The target was the C-terminal domain of a bacterial AMP-binding enzyme, and the binder was an 88-residue helical miniprotein. The site combined a pair of acidic target helices with a neighbouring strand and loops.

Target sequence: MIICSGNNIAGPEIESVLLEHPSVLEAAVVASPDELHGMVPKAFVVVHGNHRASEDLKKELQDFVRHELARYKYPRKIEFVPELPKTSTGKIRRSELRRAEFQG

Starting binder sequence: SERLRRRLGYLRRKIEFAVPEAKPEVQPIIRSFGERFLRYAADPNAPPVTDEEIQSAPLSDQNKRVLRNLRQQAGNLRADRIEAARAQ

At the outset, the binder's first helix lay across the target's helical residues Glu20, Phe64 and Glu68 and reached loop residues Pro22 and His48 to His51. Its fourth helix faced the target's Leu19 and the strand carrying Leu25 and Glu26. All structures and outcomes described here were predicted by a model, and none was measured. Each variant was built on the current lead, initially the starting design, and compared with it.

The first variant had methionine in place of Arg3 and threonine in place of Tyr10, both in the binder's first helix. Arg3 had formed salt bridges with the target's Glu20 and Glu68, while Tyr10 lay against Glu20, Pro22 and Phe64 and hydrogen-bonded to Glu68. Predicted affinity decreased sharply. The model could not place the binder reliably, perhaps because a charge and a large contact surface had disappeared together.

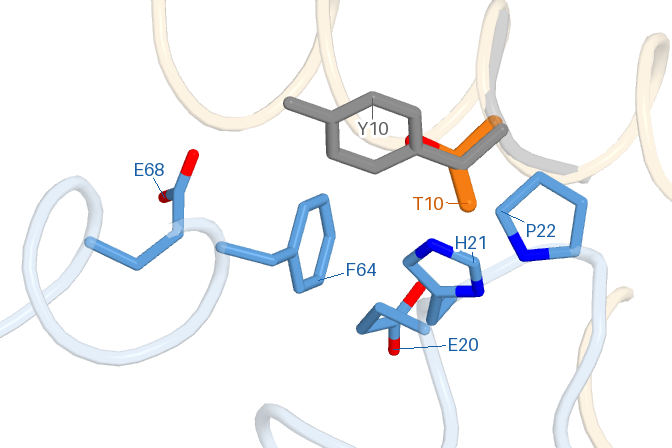
Threonine in place of Tyr10 near target Glu20, Pro22, Phe64 and Glu68, with the old side chain gray, the new one orange and target residues blue. These views use one predicted model apiece and draw its polar contacts as dashes; the text counts only contacts that most of the models share.

Next came aspartate in place of Arg6, the salt-bridge partner of target Glu68, and tyrosine in place of Phe17, which had rested on target Pro22 and His51. The pair was inferior by the score, and its binding position was uncertain. Aspartate may have been repelled by Glu68, though the two swaps were not tested separately.

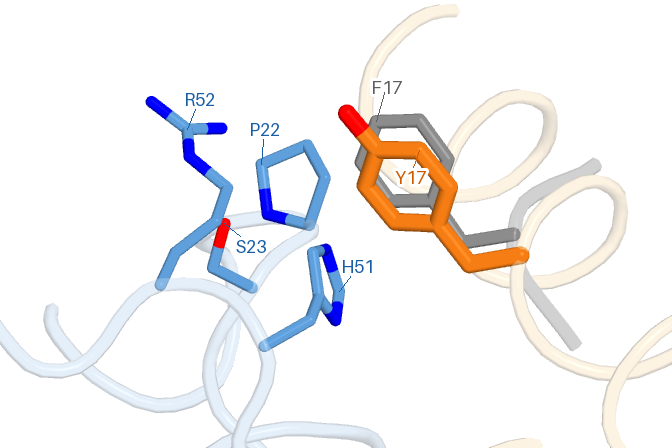
Tyrosine in place of Phe17, with target Pro22, Ser23, His51 and Arg52.

In the fourth helix, tyrosine was tried in place of Gln62, which had only grazed target Leu25. This was predicted to diminish binding greatly. No dependable complex emerged, and the loss of so slight a contact did not explain the result.

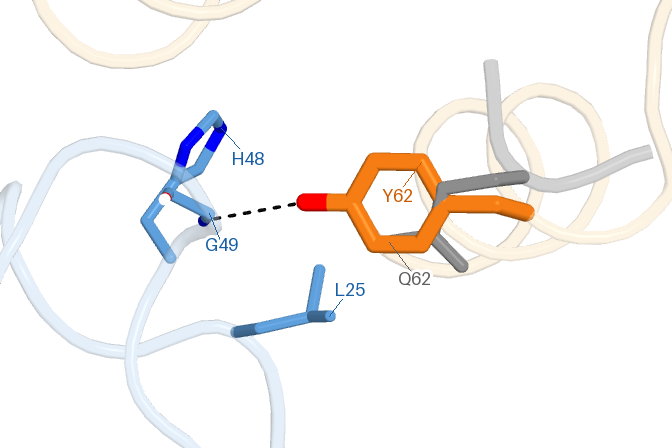
Tyrosine in place of Gln62, with target Leu25, His48 and Gly49.

Another variant combined asparagine in place of Tyr10 with lysine in place of Arg13. Both old residues had touched target Pro22, and Tyr10 had also reached Glu20, Phe64 and Glu68. It came out far behind in the prediction, with no settled pose. Asparagine may have been too short to span that patch, although the lysine could have contributed.

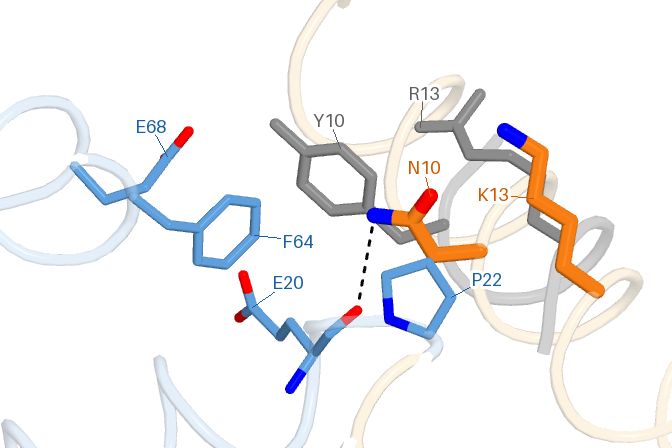
Asparagine in place of Tyr10 and lysine in place of Arg13, with target Glu20, Pro22, Phe64 and Glu68.

Tyrosine in place of Arg3, the partner of target Glu20 and Glu68, was paired with leucine in place of Arg13, which sat against target Pro22. The combination was predicted to be very damaging, and the binder's placement was unreliable. Removing two positive charges plausibly weakened attraction to this acidic face.

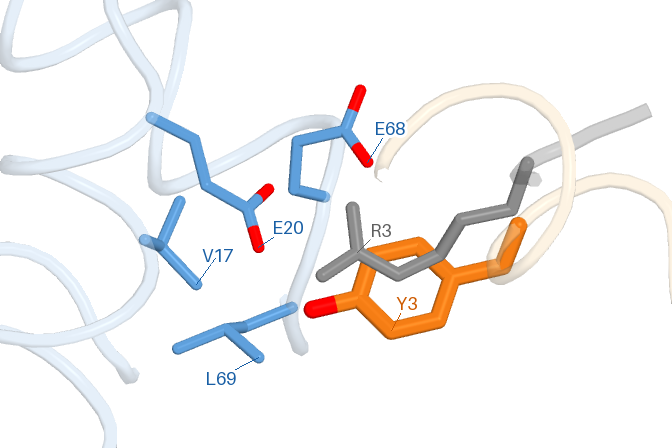
Tyrosine in place of Arg3, with target Val17, Glu20, Glu68 and Leu69.

Arginine in place of Tyr10 was then combined with tyrosine in place of Gln62. The old residues had covered the target's patch around Phe64 and brushed its Leu25, respectively. Predicted affinity increased, and this variant became the current lead. Arg10 formed salt bridges with Glu20 and Glu68 while still touching Phe64. Tyr62 lay against Leu25 and hydrogen-bonded to His48 and the Gly49 backbone. Elsewhere, binder Asn76 gained a hydrogen bond to target Ser16, Arg3 lost its bridge to Glu20, and Arg13 and Phe17 left Pro22. Since Tyr62 alone had fared badly, Arg10 may have anchored a pose in which the tyrosine could be useful, but arginine was never tried with Gln62.

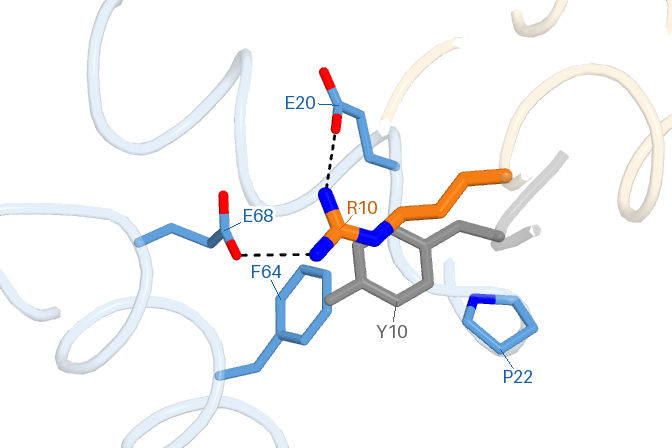
Arginine in place of Tyr10, with target Glu20, Pro22, Phe64 and Glu68.

Methionine was tried in place of Arg10, which now linked target Glu20 and Glu68 beside Phe64. The variant was far inferior by the score and could not be positioned with confidence. Methionine is long and flexible but uncharged, so nonpolar contact apparently could not substitute for the salt bridges.

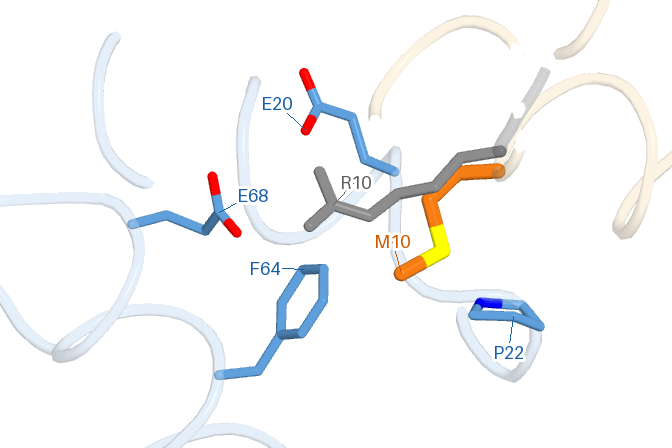
Methionine in place of Arg10, with target Glu20, Pro22, Phe64 and Glu68.

The next swap put leucine in place of Ala42, a second-helix residue with no lasting target contact. It was predicted to boost binding and was carried forward. Leu42 also stayed clear of the target, but binder Asn69 gained hydrogen bonds to the backbone of target Leu19 and Val24. The effect was presumably indirect, perhaps through altered packing of the binder's own helices.

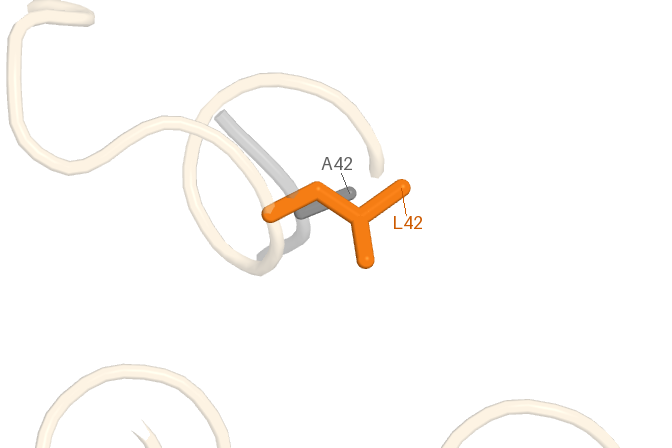
Leucine in place of Ala42, with no target residue close enough to be drawn.

Also in the second helix, glutamate was placed at a position away from the interface, in place of Ser32. The swap was predicted to be tolerated, without displacing the current lead. Glu32 made no persistent target contact, which probably explained why its charge mattered little. Binder Gln73 picked up contact with target Leu19, including a backbone hydrogen bond, to no evident benefit.

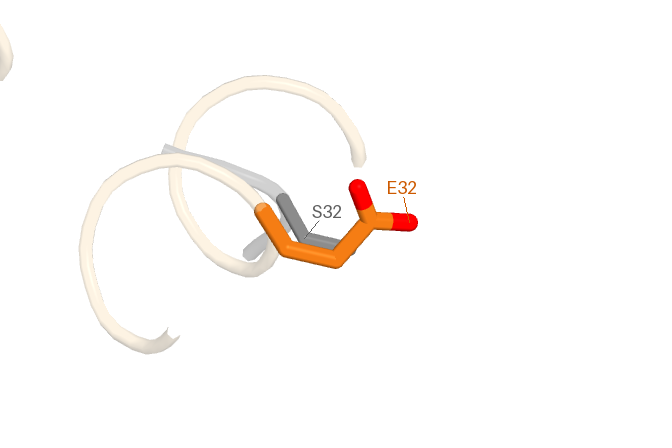
Glutamate in place of Ser32, with no target residue close enough to be drawn.

Lysine in place of Arg10 kept a positive charge at the position that bridged target Glu20 and Glu68 and touched Phe64. Predicted affinity decreased steeply, and no trustworthy pose was found. Charge alone thus seemed insufficient. Arginine's broad, flat guanidinium group can donate hydrogen bonds over a wider span than lysine's amine, which may have let it hold both glutamates.

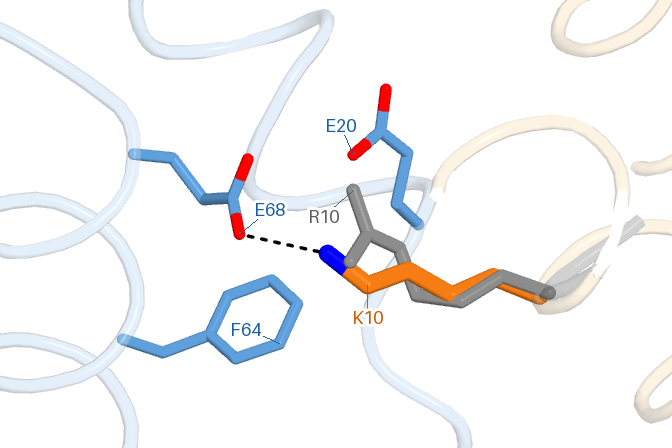
Lysine in place of Arg10, with target Glu20, Phe64 and Glu68.

Alanine in place of Arg6 came together with histidine in place of Arg65. Arg6 had paired with target Glu68, while Arg65 had lain along target Leu25 and bridged to Glu26, close to the like charge of Lys86. This variant fell far behind in the prediction, its placement unresolved. Giving up salt bridges on both binding helices probably outweighed any relief of repulsion, though neither swap could be blamed individually.

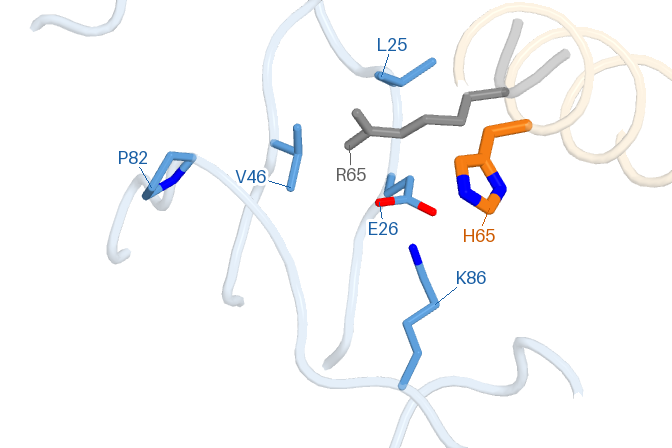
Histidine in place of Arg65, with target Leu25, Glu26, Val46, Pro82 and Lys86.

Back in the first helix, asparagine was tried in place of Lys14, which hydrogen-bonded to the backbone of target Leu19. The result was superior by the score and became the current lead. Asn14 bonded to the Glu20 backbone instead, and binder Gln73 settled against Leu19 with a backbone hydrogen bond. Binder Asn69 lost its bond to Leu19, and Val66 drew away from target His48. The shorter side chain may have fitted better between the two proteins. Gln73 was unlikely to be the whole explanation, since the same contacts had brought no gain in the Glu32 variant.

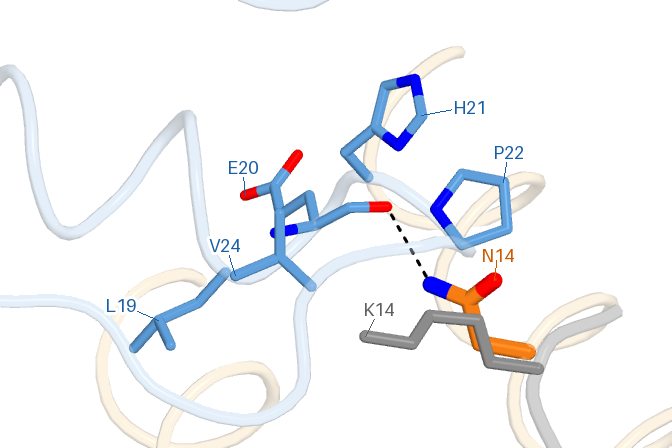
Asparagine in place of Lys14, with target Leu19, Glu20, His21, Pro22 and Val24.

Isoleucine in place of Val66 enlarged a fourth-helix side chain that had only skimmed target Leu25 and His48. Predicted affinity was essentially unchanged, and valine stayed. Ile66 made fuller contact with both residues, but binder Arg7 no longer lay as closely against target Glu20, so the changes may have cancelled.

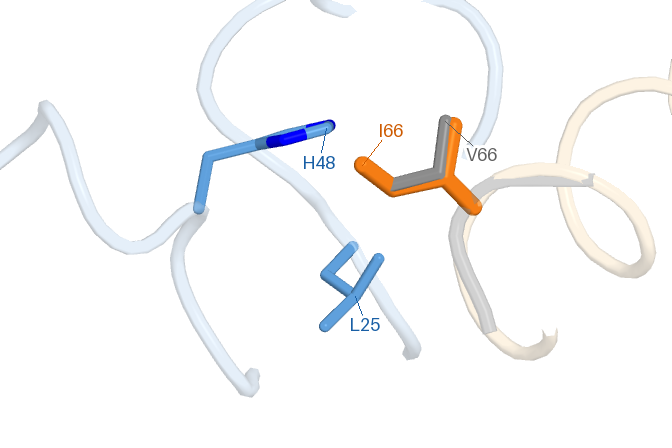
Isoleucine in place of Val66, with target Leu25 and His48.

One variant carried asparagine in place of Arg3 and glutamine in place of Asn76. Arg3 had held target Glu68 through a salt bridge and a backbone hydrogen bond, and Asn76 had bonded to target Ser16. Together the swaps were predicted to diminish binding. Each new residue made only glancing contact with the old partner, and Arg7 loosened against Glu20. Although Asn69 regained its bond to Leu19, that apparently did not make up for the lost polar contacts.

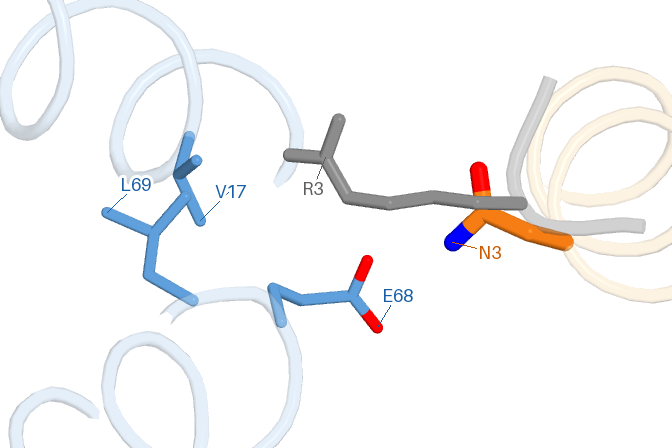
Asparagine in place of Arg3, with target Val17, Glu68 and Leu69.

Isoleucine in place of Asn76 changed only the fourth-helix residue that hydrogen-bonded to target Ser16. It was predicted to be highly damaging. Ile76 still touched Ser16 but could not bond to it, suggesting that this spot needed a polar partner and had little use for nonpolar bulk.

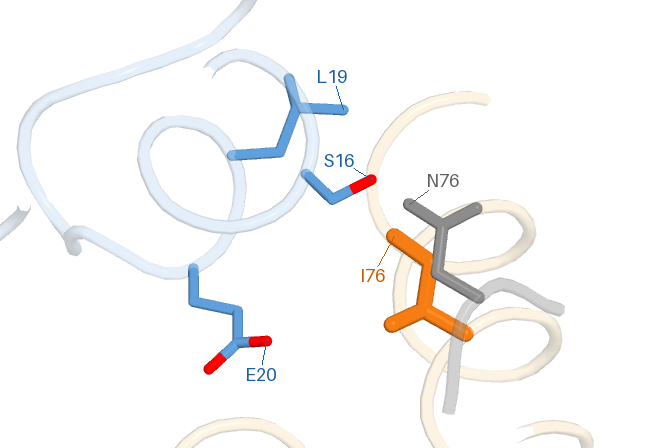
Isoleucine in place of Asn76, with target Ser16, Leu19 and Glu20.

Tyrosine in place of Arg3 was next joined by glutamate in place of Arg7. These arginines had formed salt bridges with target Glu68 and Glu20, respectively. The variant was greatly inferior by the score, and the model did not settle on a complex. The likely cause was the loss of both bridges, compounded by a new negative charge facing Glu20.

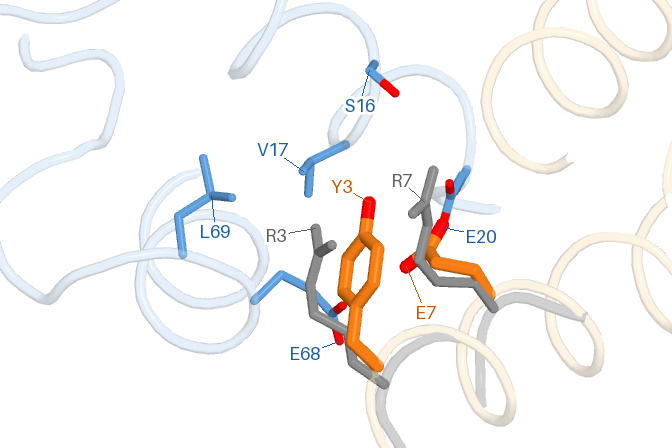
Tyrosine in place of Arg3 and glutamate in place of Arg7, laid onto the earlier design's pose, with target Ser16, Val17, Glu20, Glu68 and Leu69.

Aspartate in place of Glu21 shortened the first-helix residue that hydrogen-bonded to Asn50 in the target's loop. The variant came out level in the prediction and was not adopted. Asp21 kept the bond, so this edge of the site seemed to accommodate either length.

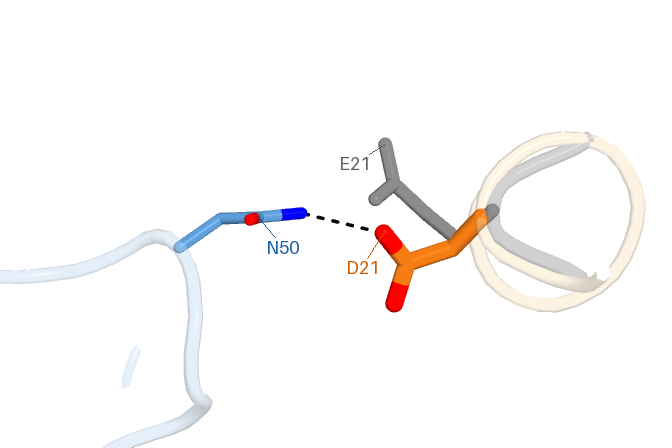
Aspartate in place of Glu21, with target Asn50.

Phenylalanine in place of Arg10 was tested with aspartate in place of Asn76. The arginine had engaged target Glu20, Phe64 and Glu68, and the asparagine had bonded to target Ser16. Predicted affinity decreased by a wide margin. Phe10 touched the same residues without salt bridges, Asp76 kept the Ser16 bond, and binder Arg3 and Phe17 gained contact with Glu68 and Pro22, respectively. The earlier swaps at position 10 made the missing arginine a likely cause, but aspartate's charge near an acidic surface may also have hurt.

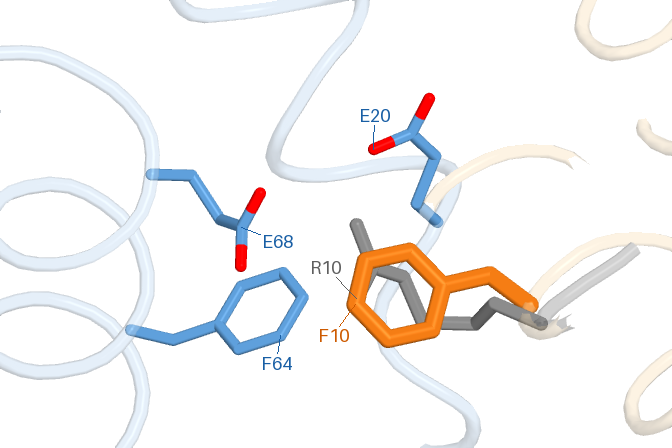
Phenylalanine in place of Arg10, with target Glu20, Phe64 and Glu68.

Lysine in place of Glu21 reversed the charge of the residue bonded to target Asn50. This was predicted to be tolerated, and the current lead stood. Lys21 lost the hydrogen bond and merely brushed Asn50 and His51, implying that the bond had contributed little.

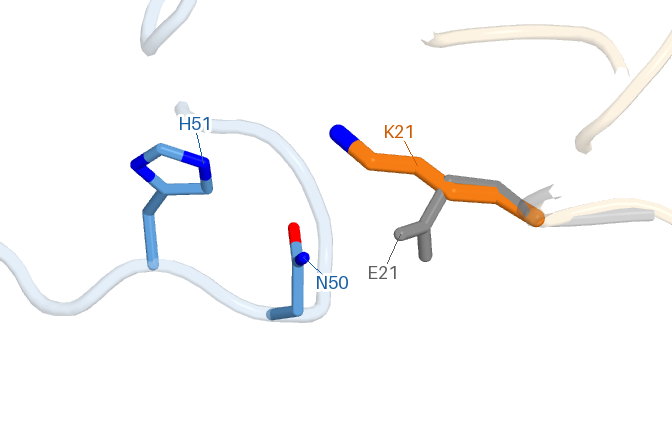
Lysine in place of Glu21, with target Asn50 and His51.

The best design overall was the lead established by the Asn14 swap, carrying Arg10, Asn14, Leu42 and Tyr62. It came out far ahead of the starting design in the prediction, with a confidently modelled interface.

Final binder sequence: SERLRRRLGRLRRNIEFAVPEAKPEVQPIIRSFGERFLRYALDPNAPPVTDEEIQSAPLSDYNKRVLRNLRQQAGNLRADRIEAARAQ

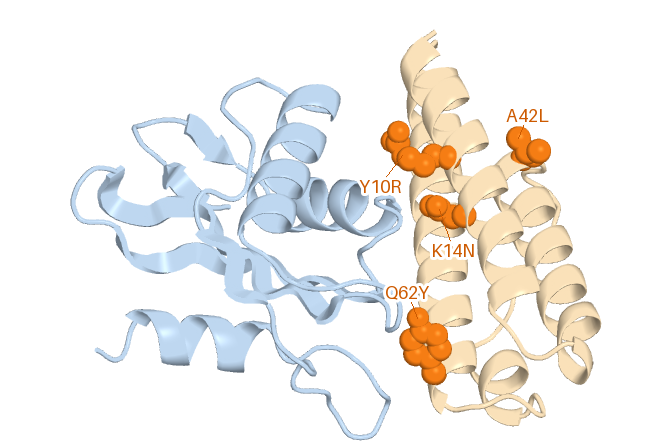
The whole final complex, with the target pale blue, the binder pale orange and the side chains that differ from the start as orange spheres.

The predictions favored, above all, a row of binder arginines at positions 3, 6, 7 and 10 facing target Glu20 and Glu68. The evidence was clearest for Arg10, where even lysine was a poor substitute; the others were changed only in paired swaps. Further along that helix, asparagine was preferred to lysine at position 14, against the target backbone.

On the fourth helix, the favored design placed Tyr62 against target Leu25 and the His48 loop, though the tyrosine was seen to work only alongside Arg10. Arg65 paired with target Glu26, the amides of Asn69 and Gln73 bonded to the target backbone, and Asn76 gave target Ser16 a short polar partner. Leucine at position 42 appeared to help from outside the interface, while positions 21, 32 and 66 accepted the swaps tried. The predictions argued against stripping positive charge from the first helix's arginine row, putting acidic residues opposite the target's glutamates, and trading the salt bridges at position 10 or the hydrogen bond at position 76 for nonpolar contact.